User: The target is a predicted ArsR-family transcription repressor from Mesomycoplasma, a family of DNA-binding proteins, and the binder is a 77-residue minibinder.
Target sequence: MANQKNILKILKILSSKIKLDLIAHLFYCSCNECNVNDLTKIFKISQPNISNNLIWLRRNKVIKYKILKKERFYYLDEKFKEKYGNLISLLIKENQKYFEKLLCTCKNV
Starting binder: QMSEEEILYIALNLIFKFRYNGGDEDDPNDEASRFFRRFMRLLDKVDVDDDDDDDDDDDDLDILQDIMEQFIRALNQ

A model of the two together, with the target as the first chain:
């Protein structure tokens, strides 16, 4: 078991501002169904940049998507959320002022 | 003796506090900025997609913990 590799890999993922912002949003998103268009509006980052980060996060089993009407809707991987959800929750709670700015209503559209 | 979860929590909180409490990542004269850059450099070399066995990952974790301790001291000054 390469537990030490997992620590460094998780630190690399969560130390990325954009990736952490995406993970935190999807963690607290009540609809669990956010498409790329929603995410670009929330974070005010270009669609290619958001898409590249979502592709990366999916390859690394951090997020999944489902397809509805030819659109991808992203959500946290269940295993990732089970293993690291408590850590992410504590991190967000300790930095609540920052993450309050990233709140969205998740009422899609 | 810190668990994996404690290491992750402390390290990520340090990154957050530095970035969101007005830390200047590029200040060459600030000791906390120097340790922050070294910390991020260590993480940047980590290959998440390549599952090749990196023979010396244990050394990287020890280096990480050493950087974290120095970073904590620099932030508390």
């Amino acid at each position: 078991m390469a537990n030490q590799k997992n620590i460094l890999k998780i630190l690399k993922i969560l130390s990325s501002k954009i990736k952490l912002d995406l993970i935190a949003h999807l963690f607290y998103c009540s609809c669990n169904e956010c498409n790329v268009n929603d995410l670009t509006k929330i974070f005010k980052i270009s669609q290619p940049n958001i898409s590249n980060n979502l592709i990366w996060l999916r390859r690394n089993k951090v997020i999944k998507y489902k397809i509805l009407k030819k659109e991808r809707f992203y959500y946290l991987d269940e295993k990732f959320k089970e293993k690291y959800g408590n850590l992410i929750s504590l991190l967000i709670k300790e930095n609540q002022k920052y993450f309050e700015k990233l709140l969205c209503t998740c009422k899609n559209v | 003796q810190m668990s994996e979860e404690e290491i992750l929590y402390i390290a990520l909180n340090l990154i957050f506090k530095f970035r969101y409490n007005g830390g200047d990542e590029d200040d060459p004269n600030d000791e906390a900025s120097r340790f922050f850059r070294r910390f991020m450099r260590l993480l940047d070399k980590v290959d998440v997609d390549d599952d090749d066995d990196d023979d010396d990952d244990d050394d990287d974790l020890d280096i990480l913990q050493d950087i974290m301790e120095q970073f904590i001291r620099a932030l508390n000054q």
What does the site look like?

Model: It is mostly helical. One stretch, I7 to L14, offers I7, L8, I10, L11 and L14 as greasy surface, with lysines K5, K9 and K12 among them. A second, L87 to F99, adds L87, L90, L91, Y98 and F99, plus the polar E94 and N95. The starting binder lays helix 1 across both and adds helix 2, a loop and the start of helix 3 along the first. Everything here, structures and outcomes alike, is computed; nothing has been measured.

User: The first trial is D51Y, in the binder's loop. What does it do?

Model: It scores about level with the parent, so the parent stays. D51 forms a salt bridge with the target's K9; Y51 has no steady contact, and neighbouring D52 loses its backbone H-bond to K5. Perhaps the salt bridge adds little to predicted binding.

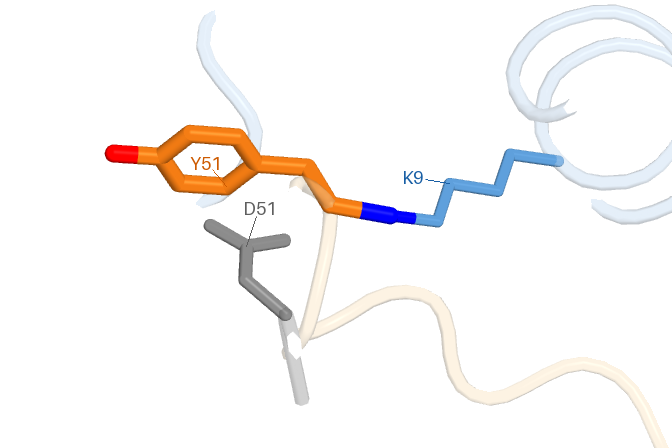
D51Y beside the target's K9, with the old side chain gray, the new one orange and the target blue. Each close-up shows one of several predicted models, with close polar atoms joined by dashes; the discussion ignores those that don't recur across predictions.

User: Next, L43E, on helix 2?

Model: Inferior by the score, so it is dropped. L43 rests against the target's L11 and K12. The model doesn't place E43 reliably, so its contacts can't be read. A likely reason is that a charged side chain is a poor replacement for a greasy one next to L11, even with K12 close by.

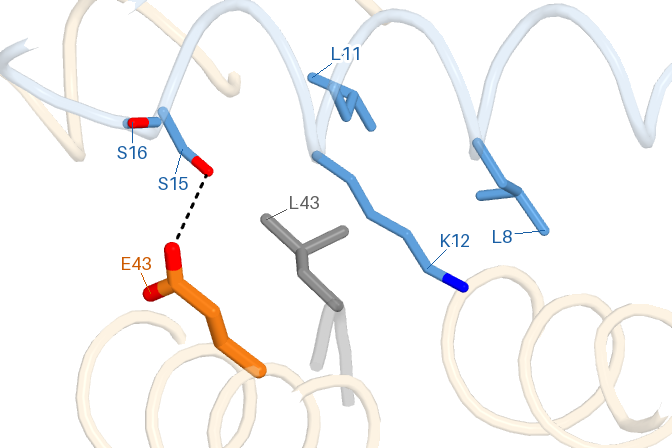
L43E, with the target's L8, L11 and K12 nearby.

User: Then a pair, Y20A/D49E: one swap at the end of helix 1, one in the loop?

Model: The pair is superior by the score and becomes the parent. Y20 touches the target's K17 and Y98, while A20 has no lasting contact. Residue 49 only grazes N60, before and after. The contacts don't explain the gain, and the trial can't say which swap earns it.

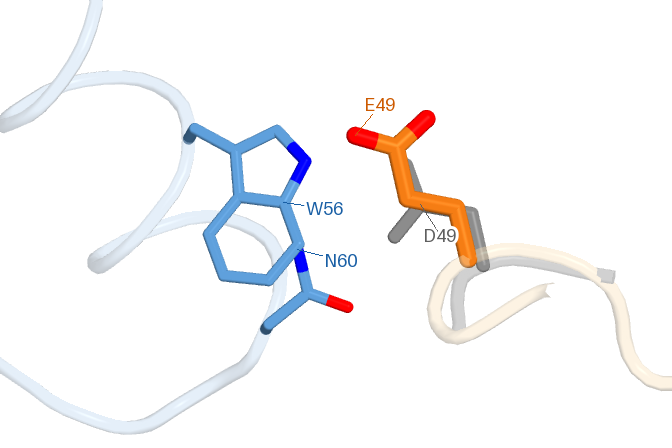
D49E, near the target's W56 and N60.

User: On that parent, what about Y9I/L12A, both on helix 1?

Model: That one is inferior, and the parent holds. Y9 reaches the target's L87, L90, L91 and E94, but I9 keeps only L87. L12 sits against L11, L14 and L91, but A12 keeps only L91. Lost greasy contact is a reasonable explanation, though the blame can't be divided between the two.

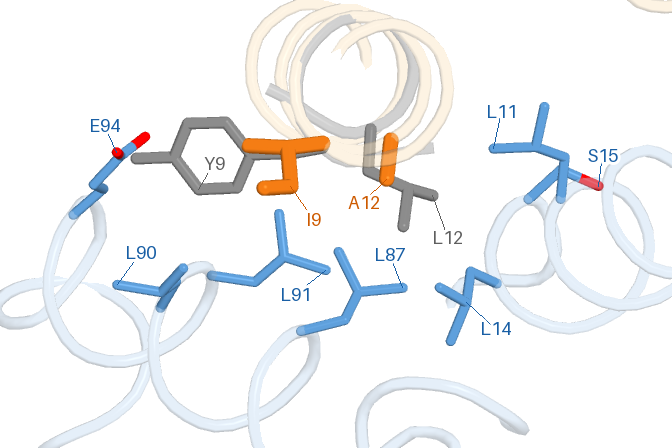
Y9I and L12A, among target residues including L11, L14, L87, L90 and L91.

User: And L12Q alone?

Model: Far inferior by the score; the parent is unchanged. L12 lies among the target's L11, L14 and L91, all nonpolar. Q12 has no dependable modelled position, so its contacts are unknown. Glutamine's polar end probably suits such surroundings badly.

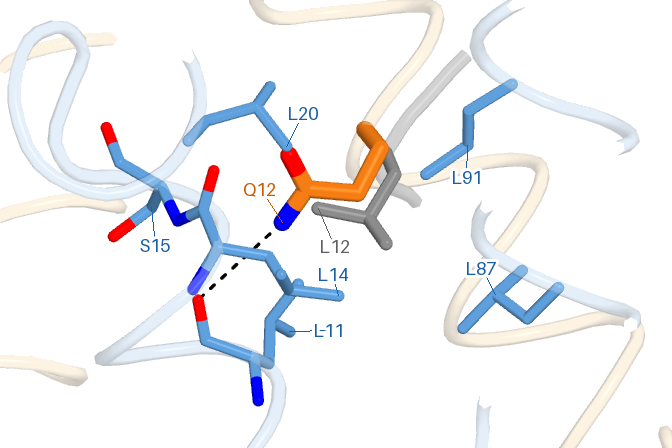
L12Q, with the target's L11, L14 and L91 around it.

User: F16V is next, also on helix 1. Does the smaller side chain matter?

Model: It does: F16V is superior and is carried forward. F16 meets the target's L20, N95, Y98 and F99. V16 gives up L20, gains L91 and keeps the rest. Elsewhere, the binder's K17 gains an H-bond to N95, and R19 now touches the target's K17 and Y98. Valine may simply fit better while staying nonpolar.

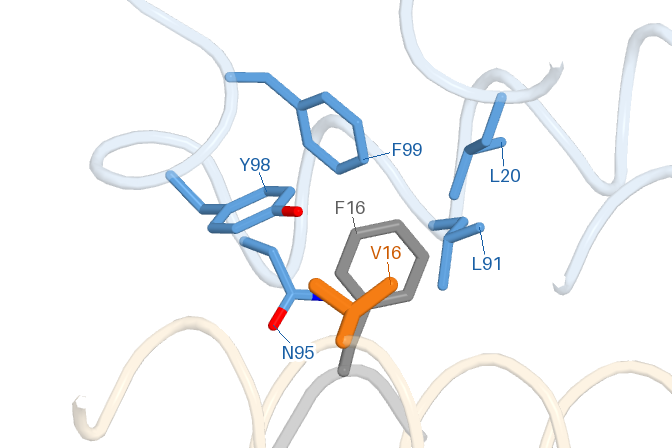
F16V, facing the target's L91, N95, Y98 and F99.

User: Now four at once, N13Q/D57V/D58A/L61F: one on helix 1, three on helix 3?

Model: Together they are superior by the score, and all four join the parent. Q13 keeps N13's contact with the target's L91 and its H-bond to N95. D57 hardly meets K5 and L8, whereas V57 sits against Q4 and K5. D58 has no steady contact; A58 finds M1. F61 keeps L61's contacts with I7 and L8 and adds Q4. Beyond the swaps, E4 gains an H-bond to N3. The added contact on helix 3 may help, but no single swap can be credited.

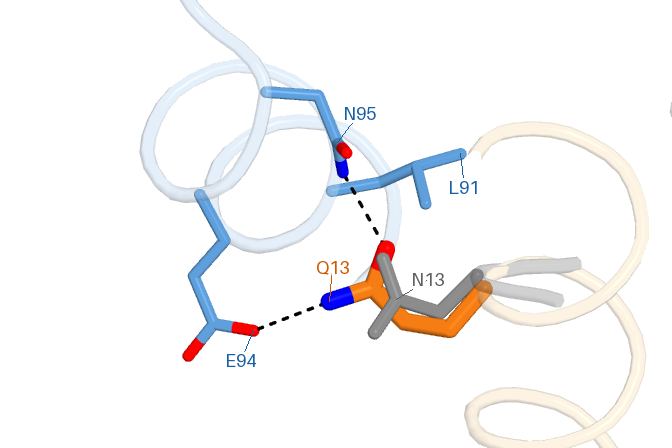
N13Q, near the target's L91, E94 and N95.

User: What about R19Q/D53M/A58Q/F61H?

Model: Far inferior, so none is kept. Q19 still H-bonds to the backbone of the target's S15 and touches K17, but loses Y98. M53 gains K5 and K9. Q58 loses M1 and only grazes Q4, and H61 keeps Q4 but loses I7 and L8. Less greasy contact at 61 may contribute; the trial can't separate the four.

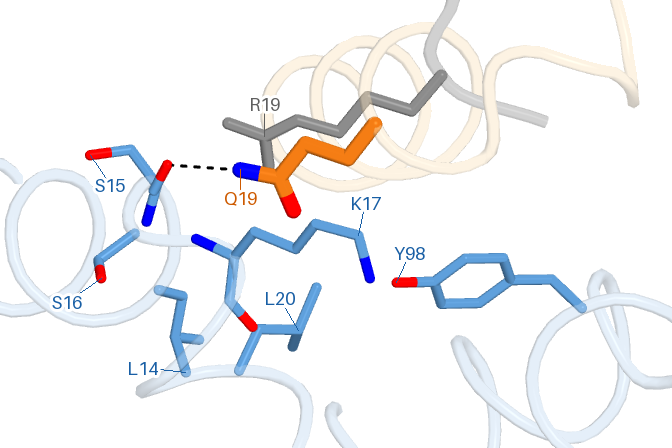
R19Q, with the target's S15, K17 and Y98 nearby.

User: And L8E/L43R/V46H/D54E?

Model: Also far inferior; the parent stands. L8 is in a greasy pocket of the target's I7, I10, L11 and L87. L43 touches L11 and K12, V46 touches L8, K9 and K12, and D54 is only just in reach of K5. None of the four new side chains is placed reliably. A charge at position 8 looks especially ill suited to that pocket, but this is an inference from a group.

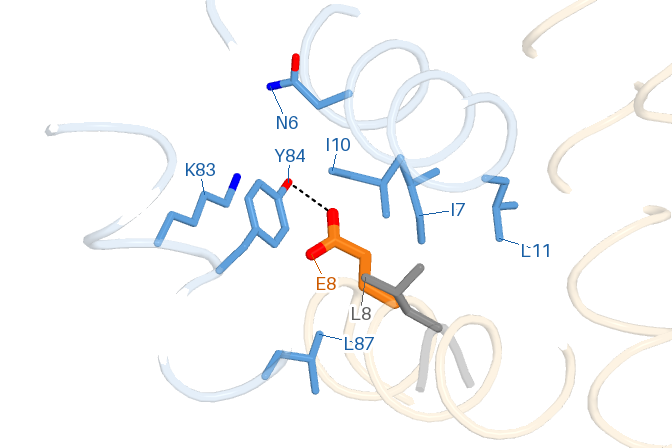
L8E, surrounded by target residues including I7, I10, L11 and L87.

User: Position 43 again, this time L43P by itself?

Model: Far inferior by the score, and discarded. P43 still meets the target's K12 but loses L11. Nearby, D44's backbone H-bond to K12 disappears, while D47 gains a salt bridge with K12. Losing the greasy contact with L11 is a plausible cause, and the new salt bridge doesn't make up for it.

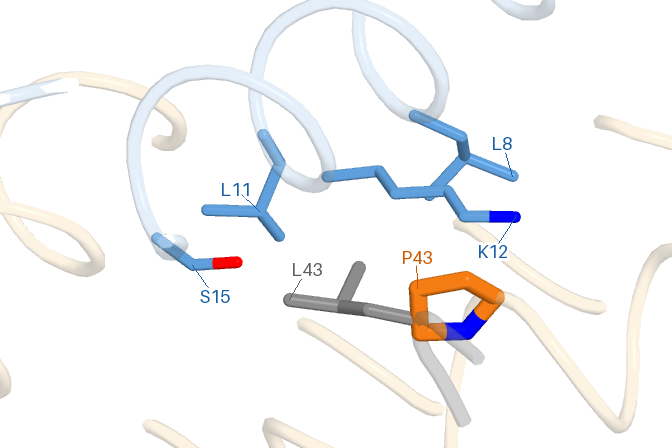
L43P, beside the target's L8, L11 and K12.

User: Y9I now comes alone. How does it do?

Model: It is about equal to the parent, and isn't adopted. In this parent Y9 touches the target's L87, L90 and L91, and I9 touches the same three. Both side chains can offer nonpolar surface there, which may be why little changes.

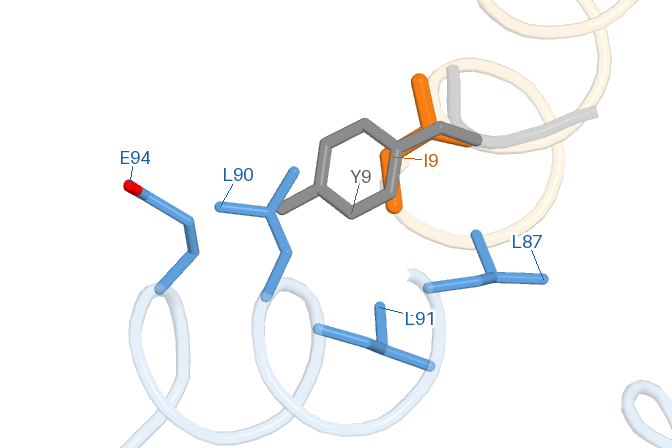
Y9I, against the target's L87, L90 and L91.

User: V57R, on helix 3?

Model: Inferior by the score; V57 remains. Valine sits against the target's Q4 and K5, and R57 has no steady contact with either. Arginine and K5 are both positively charged, so repulsion is a likely part of the cost.

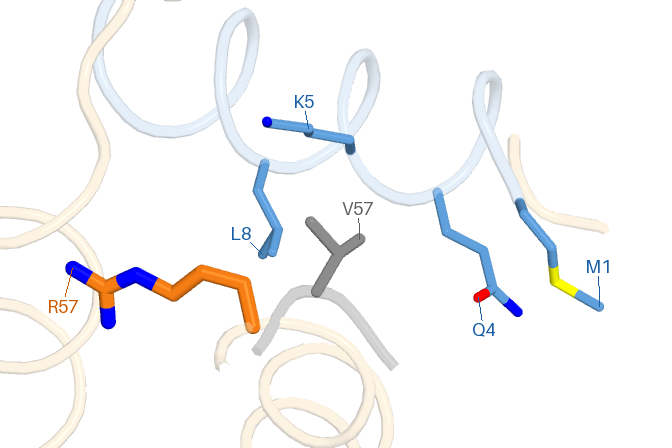
V57R, near the target's M1, Q4, K5 and L8.

User: I7V/D66S, on helices 1 and 3?

Model: No real difference, so the parent is kept. Neither binder position has a steady contact with the target, before or after. That fits the flat result.

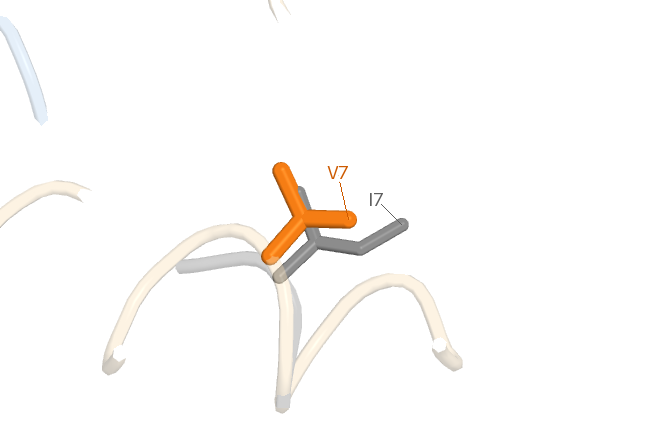
I7V, with no target residue close enough to be drawn.

User: E31P, on helix 2?

Model: Again on a par with the parent, which stays. Residue 31 makes no steady contact as glutamate or as proline, so the interface has little reason to respond.

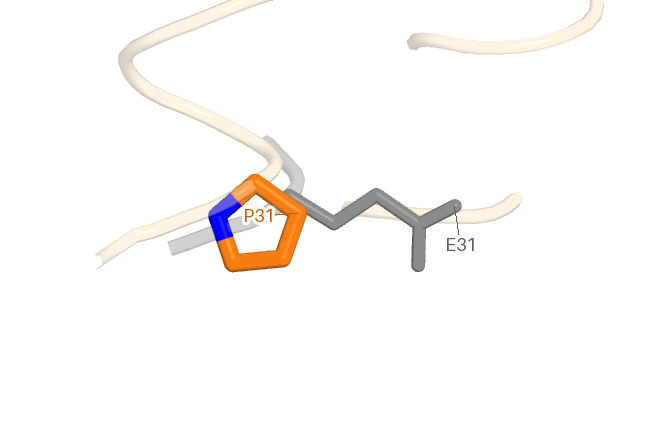
E31P, with no target residue close enough to be drawn.

User: A20D, at the end of helix 1?

Model: The score hardly moves, and A20 is retained. Both alanine and aspartate touch the target's Y98. That unchanged contact is consistent with the result, even though a charge has been added.

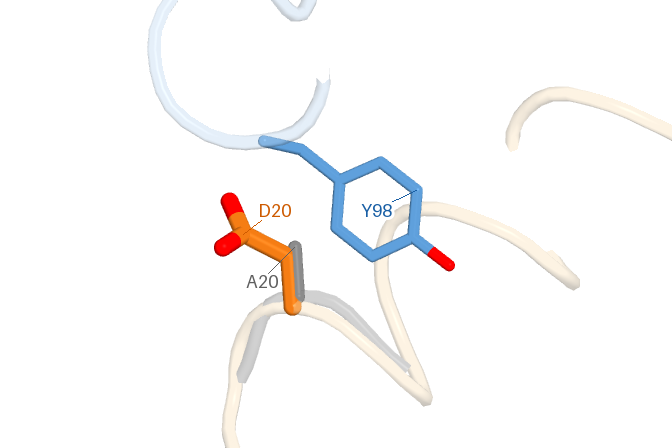
A20D, beside the target's Y98.

User: Then E4F/A11W/A20V/D51T together?

Model: Far inferior, and the parent is untouched. E4 has an H-bond to the target's N3 and also touches I7; F4 keeps only I7. W11 holds on to L11 and adds an H-bond to S15, and V20 keeps Y98. T51 exchanges the salt bridge with K9 for a backbone H-bond to K5. Elsewhere, L8 loses I7 and L12 loses L11. Those losses may matter, but the large drop can't be pinned on any one swap.

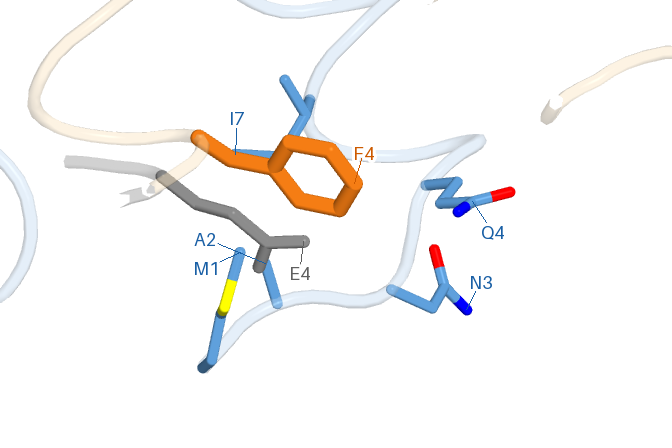
E4F, near target residues including N3, Q4 and I7.

User: I15T/V46T, on helix 1 and in the loop?

Model: Inferior by the score, so both are dropped. I15 sits against the target's S15, which T15 only grazes. T46 keeps V46's contact with L8 and its backbone H-bond to K12, but no longer lies against K9 and K12. D51's salt bridge with K9 goes too. Threonine is more polar than isoleucine or valine, which may weaken both spots; their shares are unknown.

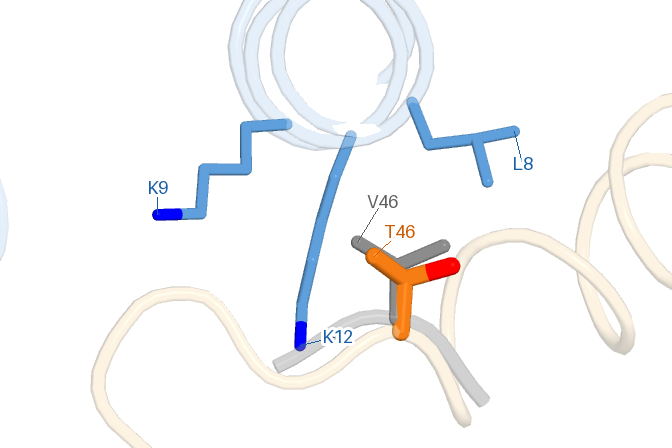
V46T, with the target's L8, K9 and K12.

User: L12A returns, now with K45T on helix 2. What happens?

Model: This pair is superior, and becomes the parent. L12 touches the target's L11, L14 and L91; A12 touches L87 and L91. I15 picks up L11 and L14, perhaps using room that the smaller alanine leaves. Residue 45 has no steady contact either way. L12A was part of an inferior pair earlier, with Y9I and on a different parent, so its effect may depend on its surroundings.

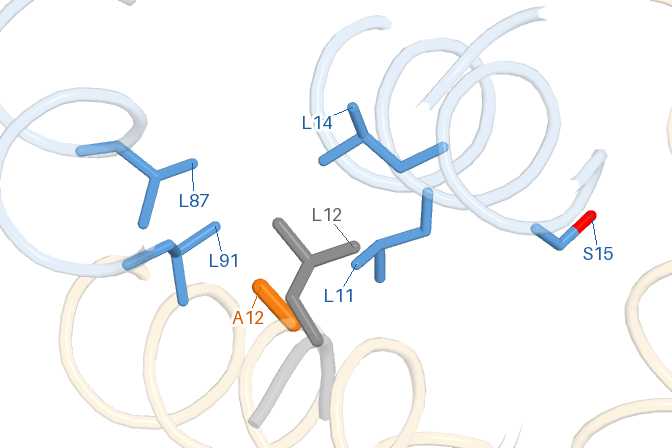
L12A, near the target's L11, L14, L87 and L91.

User: And A20V/V57A/D60N/L64T on that parent?

Model: Far inferior by the score; nothing is carried forward. V20 keeps the target's F99 and adds N95 and Y98. A57 only skims Q4 and K5, where V57 sits firmly. N60 has a weaker hold on L8 than D60, and T64 trades L11 for L8. Y9 also loses its H-bond to E94. Thinner contact along helix 3 is a possible cause, but the swaps aren't separated.

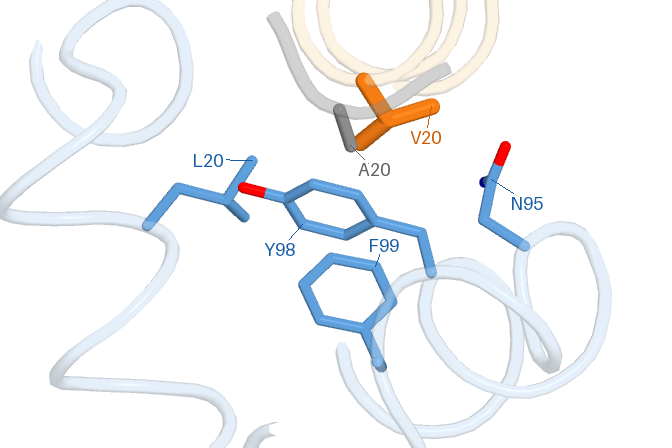
A20V, beside the target's N95, Y98 and F99.

User: Which design is best overall?

Model: The parent formed by L12A/K45T. It also carries Y20A/D49E, F16V and N13Q/D57V/D58A/L61F, and it is far superior to the start by the score, with a confidently predicted interface.
Best design: QMSEEEILYIAAQLIVKFRANGGDEDDPNDEASRFFRRFMRLLDTVDVEDDDDDDDVADDFDILQDIMEQFIRALNQ

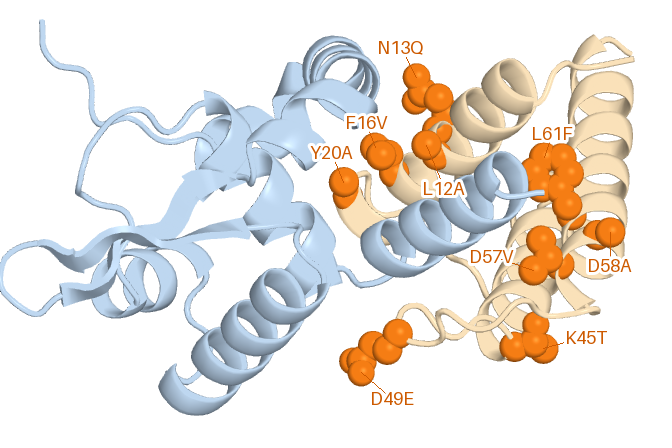
The whole final complex, with the target pale blue, the binder pale orange and the side chains that differ from the start shown as orange spheres.

User: So what does this target want from a binder?

Model: The predictions favor a greasy core on helix 1, backed by helix 2. Position 43 wants leucine against the target's L11: glutamate and proline each fail there alone. Position 12 should stay nonpolar, since glutamine alone is far inferior, while alanine does well in the later parent. Position 16 favors valine over phenylalanine near L91 and F99. Leucine at 8 looks important among I7, L11 and L87, though it was only changed within a group. The same doubt covers I15 and V46, where nonpolar side chains look preferable to threonine.

On helix 3, position 57 favors valine beside Q4 and K5, and arginine there is best avoided. Phenylalanine at 61 came in with a superior group, and histidine with an inferior one.

Polar side chains seem to belong at the edges: E4 near N3, Q13 near E94 and N95, and R19 at the backbone of S15. None of these was tested alone. Some positions are forgiving: 9 accepts tyrosine or isoleucine, 20 accepts alanine or aspartate, and 51 accepts tyrosine despite the lost salt bridge with K9. Above all, the predictions favor keeping polar or charged side chains out of the greasy core.